An arginine that offers both a charge to pair with and a long side chain to pack against marks the binding site on this target, RNA polymerase subunit sigma-70 from Alphaproteobacteria. The binder is a 65-residue minibinder. All structures and binding effects here are computed, and none is measured.

Target sequence: MGHDVRKELVALLPRMRRFAYSLTGSMEEAEEVLQSACEKALSRLDQFEPGTRLDSWMFQIIRSVRIDRVRYSIRRPASSDPDIAETATFDARTHEQLEARMDLDIIRDEINKLPEEQRAVLALVTIDGMSYQQAADTLGVPIGTIMSRLARARRKLAEAINMPRSGQRGRPSETERTS

Starting design: MDIDEFEKKNKELQKDFKKNPKKTLKALKKLIKEYREEHGDDIVALFAGIDYLILKLIYGEEVKQ

The predicted pose of the binder on its target:
């Protein structure tokens, strides 16, 4: 009876883990959220409606767990430390490789700063690949809300990429001012 | 290519994304470059570029292992 659901849950683990990571910004926290969500799902299996999408149901539970953890934890926004001490060892990298890594670091940091509702939509649509309607059904909001939240998230990320690079429009020539 | 054609091709690529993320990332990068060469950096190109970076960040690390 519960065998097929458990098999489906195991098949969903990579997607669920990725979604939890997208929401938390920390692999350690993502695993804790994922574990809590799985425990809640197993305790509520009789509430899962056969014929509906198990992935949507699990994403709802994961998001709820994350929101509850944030509400009961009065702490600074996480984005604390990307544990990447070994990524700094490179001796022969080109400027192109360094520039590409800077863009990815900027994107990571800005995703961690997004409001929760924008982050959730980004994680469902851009990262997991849900349609706008599937994301709307999962989050319980109108499809237009999905579209507007996604646009705001993309705009914030685009601005962050452009601002750090663009300091070249500096000052007018100083030669006119020396007199 | 116009905006409707770009969006259709982008959707088709994303359907297959989970099957082969590395190949799909390459195809998406090429599609965006082709669009930009004709239309420049309009809002469509900008948003597609942002999505590409997000997908590379999330799925690219899985491939590099």
């Amino acid at each position: 009876m519960g065998h097929d659901v458990r098999k489906e849950l195991v098949a969903l683990l990579p997607r669920m883990r990725r979604f939890a990571y997208s929401l938390t910004g920390s692999m350690e926290e993502a695993e804790e959220v994922l574990q809590s969500a799985c425990e809640k799902a197993l305790s509520r299996l009789d509430q899962f409606e056969p014929g509906t999408r198990l992935d949507s149901w699990m994403f709802q539970i994961i998001r709820s767990v994350r929101i509850d953890r944030v509400r009961y934890s009065i702490r600074r926004p996480a984005s604390s430390d990307p544990d990447i001490a070994e990524t700094a060892t490179f001796d022969a990298r080109t400027h192109e490789q360094l520039e590409a890594r800077m863009d990815l670091d900027i994107i990571r940091d800005e995703i961690n700063k997004l409001p929760e509702e924008q982050r959730a939509v980004l994680a469902l649509v851009t990262i997991d690949g849900m349609s706008y309607q599937q994301a709307a059904d999962t989050l319980g909001v109108p499809i237009g809300t999905i579209m507007s939240r996604l646009a705001r998230a993309r705009r914030k990320l685009a601005e962050a990429i452009n601002m750090p690079r663009s300091g070249q429009r500096g000052r007018p020539s100083e030669t006119e001012r020396t007199s | 290519m116009d905006i409707d054609e770009f969006e259709k091709k982008n959707k088709e690529l994303q359907k297959d994304f989970k099957k082969n993320p590395k190949k799909t990332l390459k195809a998406l990068k090429k599609l965006i470059k082709e669009y930009r060469e004709e239309h420049g950096d309009d809002i469509v190109a900008l948003f597609a570029g942002i999505d590409y970076l997000i997908l590379k960040l999330i799925y690219g690390e899985e491939v590099k292992q």

That arginine is target R154. In the starting design it forms a salt bridge with binder D51, while binder F47 and I50 rest against it. All three sit on helix 3, which supplies most of the binder's interface.

## Candidate 1: L57→I

The takeaway for L57→I is that predicted binding deteriorates. Binder L57, on helix 3, lies against target R108, while the isoleucine variant cannot be placed reliably. Moving the branch closer to the backbone may spoil that fit. The starting design stays.

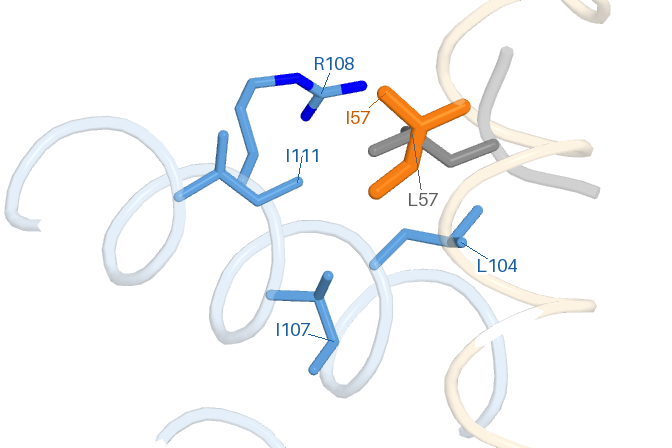
L57→I with target L104, I107, R108 and I111, showing the old side chain in gray, the new one in orange and target residues in blue. These views use one predicted model apiece and draw its polar contacts as dashes; the discussion ignores those that don't recur across predictions.

## Candidate 2: I54→V

The I54→V variant, set against the starting design, is a stronger predicted binder. On helix 3, isoleucine reaches target I111, L122, T126, I127 and L157. Valine keeps I111, T126 and I127, and the pose shifts, so the smaller side chain may let the helix settle better into this largely hydrophobic patch. V54 is carried forward.

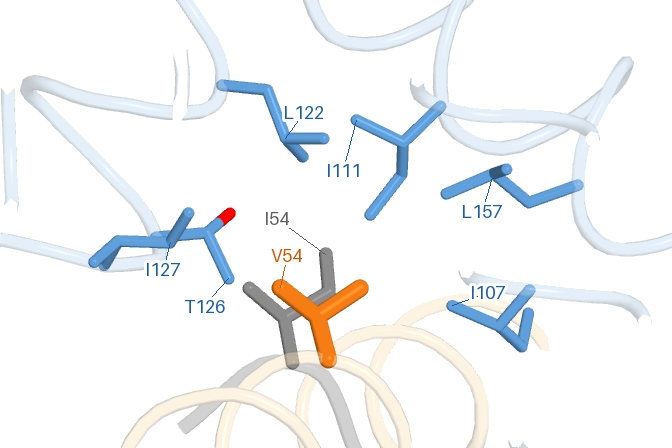
I54→V among target I107, I111, L122, T126, I127 and L157.

## Candidate 3: L53→I

L53→I renders the binder far less potent in predicted binding than the best design so far. Binder L53, on helix 3, now touches target D103, I107 and I161. With isoleucine, no dependable pose emerges. The two side chains are isomers, which suggests that shape matters here. L53 stays.

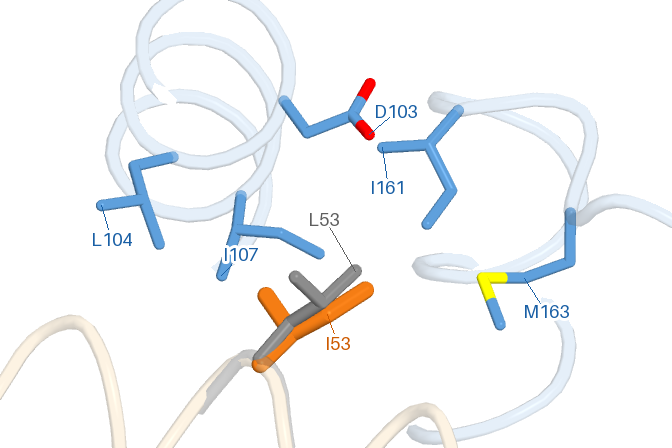
L53→I laid onto the earlier design's pose, with target D103, L104, I107, I161 and M163.

## Candidate 4: K56→W

Where K56→W is made, modelled affinity slips. The helix 3 lysine rests on target L104, and tryptophan reaches target A100 as well. Elsewhere, binder K18 gains a salt bridge with target D128, while binder F47 loses target R155. The large ring may disturb how the helix sits by more than its new contacts repay. K56 is retained.

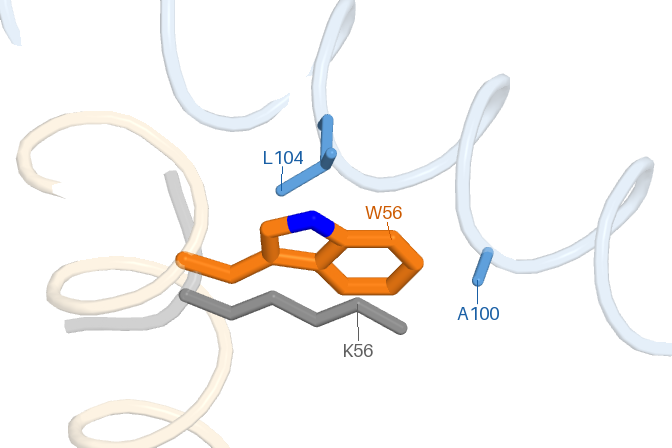
K56→W beside target A100 and L104.

## Candidate 5: L53→F

Introduced into this binder, L53→F is a major setback for predicted binding. Leucine's packing against target D103, I107 and I161 gives way to an uncertain pose. Since an isomer and a larger aromatic both fare badly, hydrophobicity alone seems insufficient here. The mutation is dropped.

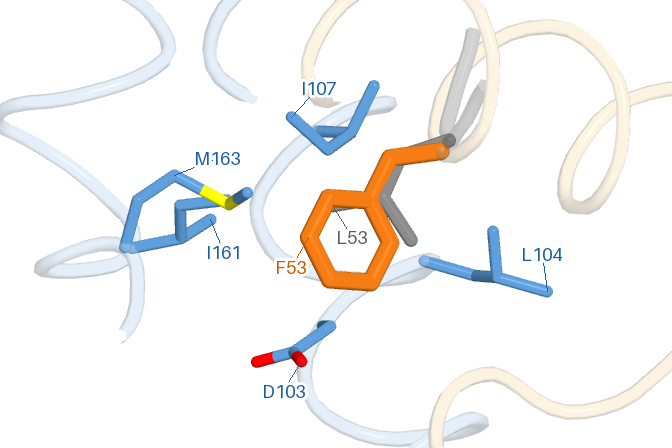
L53→F overlaid on the earlier design's pose, with target D103, L104, I107, I161 and M163.

## Candidate 6: F47→A

Following F47→A, the binder is expected to hold the target less tightly. The phenyl ring on helix 3 spans target A151, R154 and R155, whereas alanine touches only R154. The ring probably earns its place by covering the alanine and the nonpolar stems of both arginines. F47 stays.

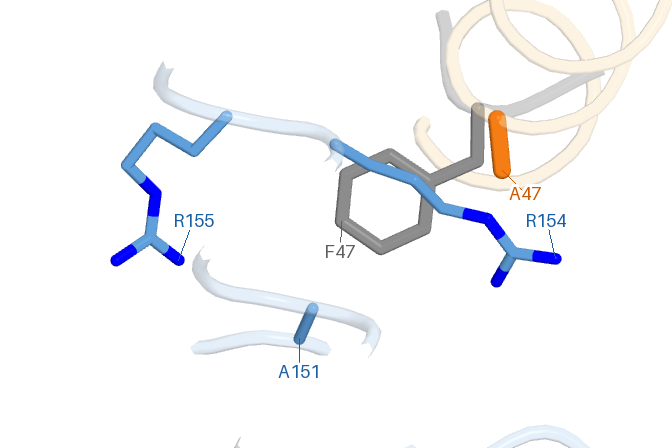
F47→A with target A151, R154 and R155.

## Candidate 7: Y59→H

For Y59→H, the takeaway is that computed binding improves. The helix 3 tyrosine leans on target R18 and hydrogen bonds to it and to the backbone of target I127. Histidine makes no lasting target contact, and binder L57 loses its contact with target L104. These losses do not explain the gain. H59 joins V54 in the best design so far.

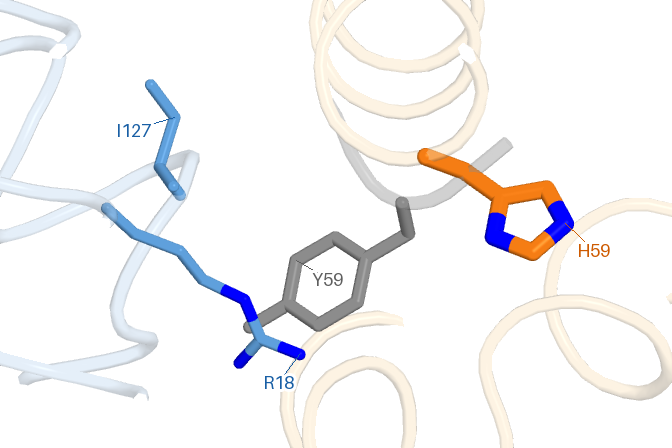
Y59→H near target R18 and I127.

## Candidate 8: Q14→N

Set against the best design so far, the Q14→N variant is a weaker predicted binder. Binder Q14, on helix 1, has no consistent contact with the target. Asparagine touches target L104, but in a different pose, so the contact may reflect a less favorable arrangement of the whole binder. Q14 is kept.

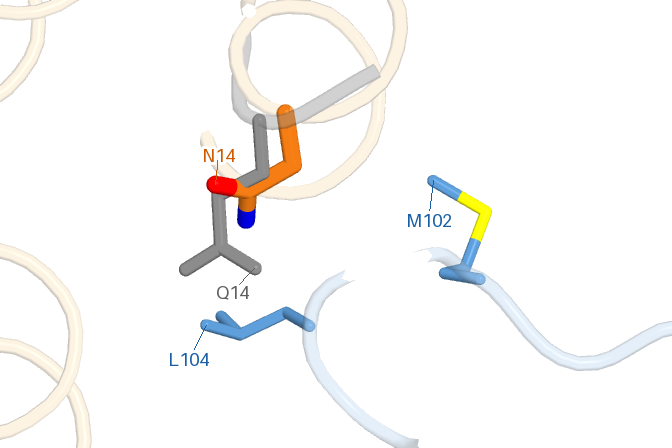
Q14→N with the old binder laid onto the new pose, showing target M102 and L104.

## Candidate 9: L46→S

L46→S leaves the binder about equally potent in the prediction. The helix 3 leucine sits against target A158, which serine only grazes, while binder L53 picks up contact with target I161. That gain may offset the loss, or leucine's contact may simply matter little. The mutation is not carried forward.

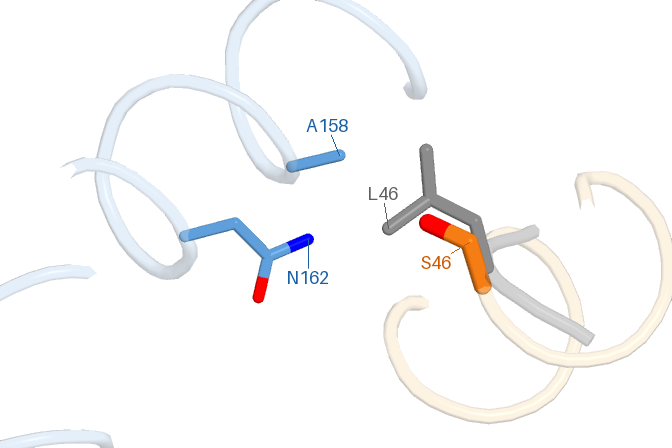
L46→S beside target A158 and N162.

## Candidate 10: L57→Q

Where L57→Q is made, predicted affinity falls sharply. Binder L57 packs against target I107 and R108 at this stage, and the glutamine variant finds no convincing placement. A polar amide probably suits this packing site poorly, and the earlier loss with isoleucine suggests that leucine's shape also counts. L57 stays.

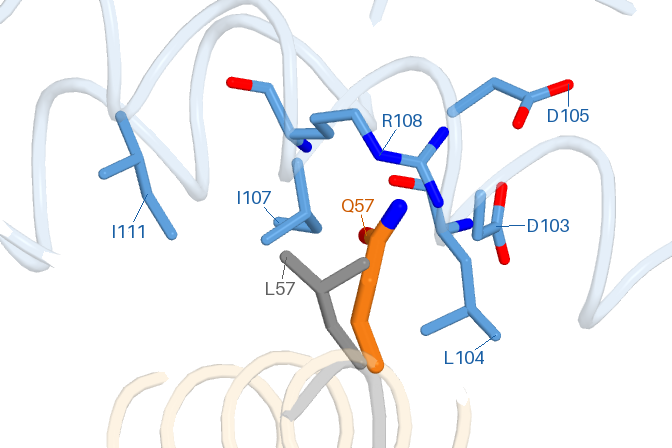
L57→Q laid onto the earlier design's pose, with target residues including L104, I107, R108 and I111.

## Candidate 11: G60→L

Introduced into the best design so far, G60→L is an improvement for modelled binding. Glycine has no stable target contact, and leucine only brushes target L104. So light a touch explains little, but replacing a flexible glycine with a good helix former may steady helix 3. L60 is carried forward with V54 and H59.

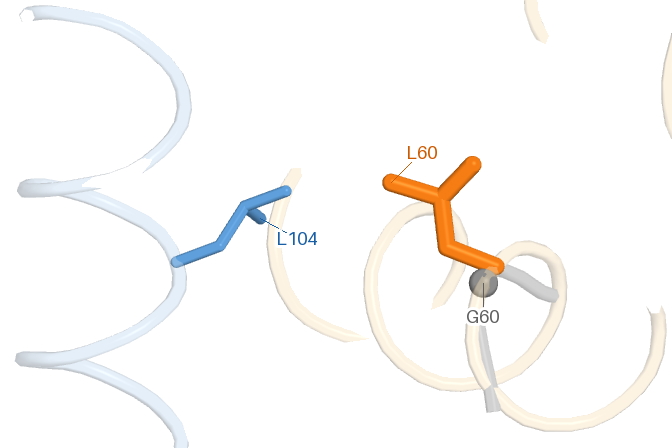
G60→L next to target L104.

## Candidate 12: D4→K

Following D4→K, the binder is predicted to bind about as tightly as the best design so far. Neither side chain engages the target from this helix 1 position, which probably explains why reversing the charge matters so little. D4 remains.

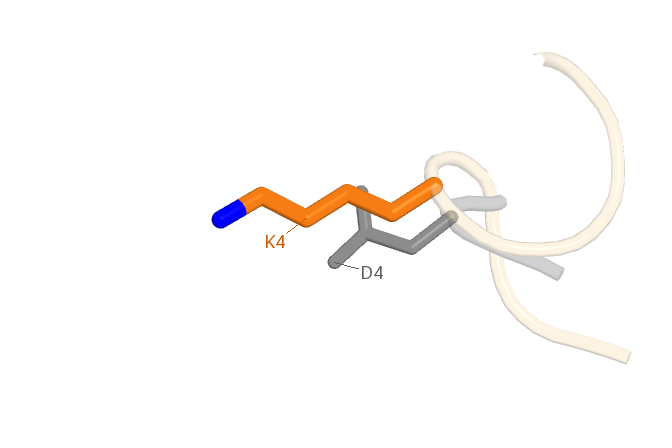
D4→K, with no target residue close enough to be drawn.

## Candidate 13: E61→V

The takeaway for E61→V is that computed binding worsens. Binder E61, on helix 3, lies against target Y21 and forms a salt bridge with target R108. Valine keeps Y21 and adds target I84, but this nonpolar packing apparently cannot replace the charge pair. E61 stays.

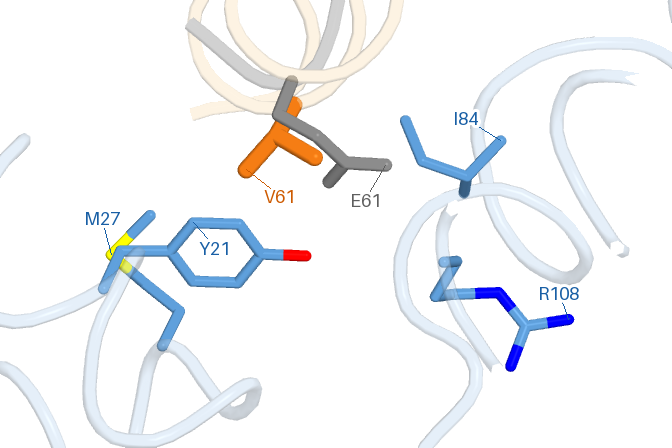
E61→V with target Y21, M27, I84 and R108.

## Candidate 14: E61→K

The E61→K variant is predicted to be a much weaker binder than the best design so far. It removes the acid that pairs with target R108, and its pose is unreliable. A positive charge near that arginine would add repulsion, which may be why lysine costs more than valine. The mutation is dropped.

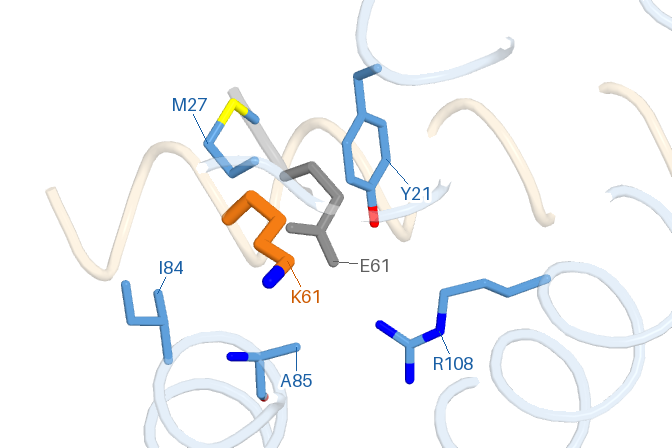
E61→K overlaid on the earlier design's pose, with target Y21, M27, I84, A85 and R108.

## Candidate 15: F47→V

F47→V renders the binder less potent in modelled binding. Like alanine, valine keeps target R154 but loses A151 and R155. Target R18 gains a backbone hydrogen bond with binder K18 and packing from binder E62, yet these seem not to make up for the ring's reach. F47 is retained.

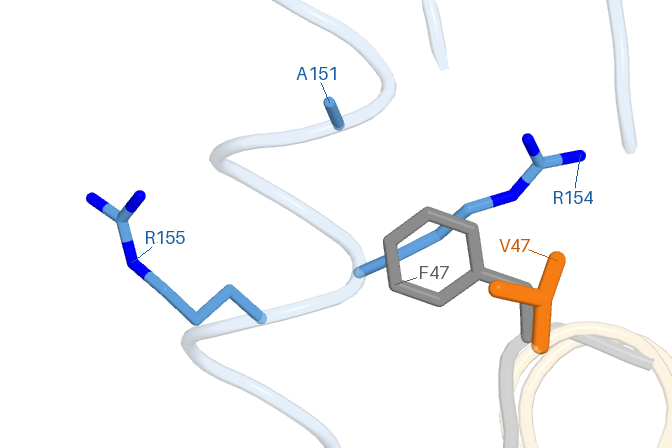
F47→V with target A151, R154 and R155.

## Candidate 16: E62→K

Where E62→K is made, computed affinity drops steeply. Binder E62, on helix 3, forms a salt bridge with target R18. Lysine puts a positive charge beside that same arginine, most likely turning attraction into repulsion. E62 stays.

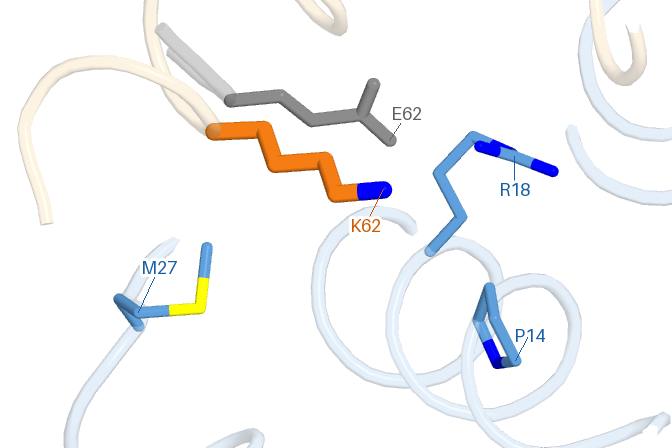
E62→K near target P14, R18 and M27.

## Candidate 17: L46→P

Introduced into this binder, L46→P is a large setback for predicted binding. Leucine's contact with target A158 disappears. Serine gave up most of that contact at no clear cost, so the likelier cause is proline itself, which lacks a backbone hydrogen bond donor and can distort helix 3. L46 is kept.

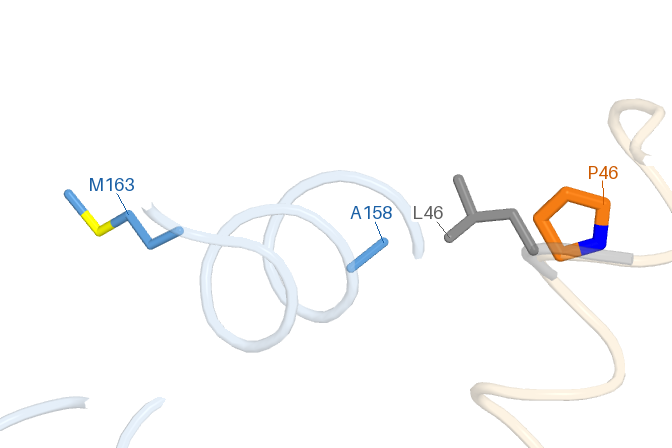
L46→P beside target A158 and M163.

## The resulting design

The best design overall is candidate 11, which carries I54→V + Y59→H + G60→L. It is predicted to bind far better than the starting design, and its interface is modelled with confidence.

Final sequence: MDIDEFEKKNKELQKDFKKNPKKTLKALKKLIKEYREEHGDDIVALFAGIDYLVLKLIHLEEVKQ

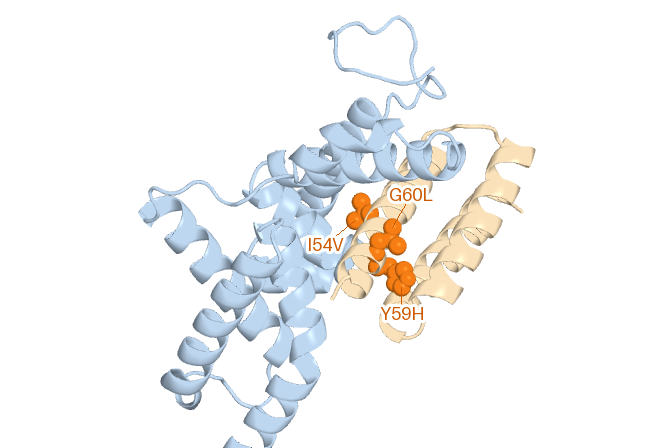
The whole final complex, with the target in pale blue, the binder in pale orange and the side chains that differ from the start as orange spheres.

The predictions favor a helix with a closely fitted hydrophobic face. On the binder, that means a large ring at F47 over target A151, R154 and R155, leucine at 53 and 57 against target I107 and R108, and valine over isoleucine at 54, against target I111, T126 and I127. Binder I50 and I58 extend this face, though neither is varied.

They also favor acids opposite the target's arginines: binder E61 with target R108, and binder E62 with target R18. Binder D51, which pairs with target R154 and hydrogen bonds to target T126, fits the pattern but is untested. Histidine at binder position 59 and leucine at 60 are preferred despite little or no direct contact, while position 46 tolerates serine and position 4 tolerates lysine.

Predicted binding suffers from a smaller side chain at binder position 47, tryptophan at 56, isoleucine at 57, valine at 61 or asparagine at 14. The changes most worth avoiding are isoleucine or phenylalanine at 53, glutamine at 57, lysine at 61 or 62, and proline at 46.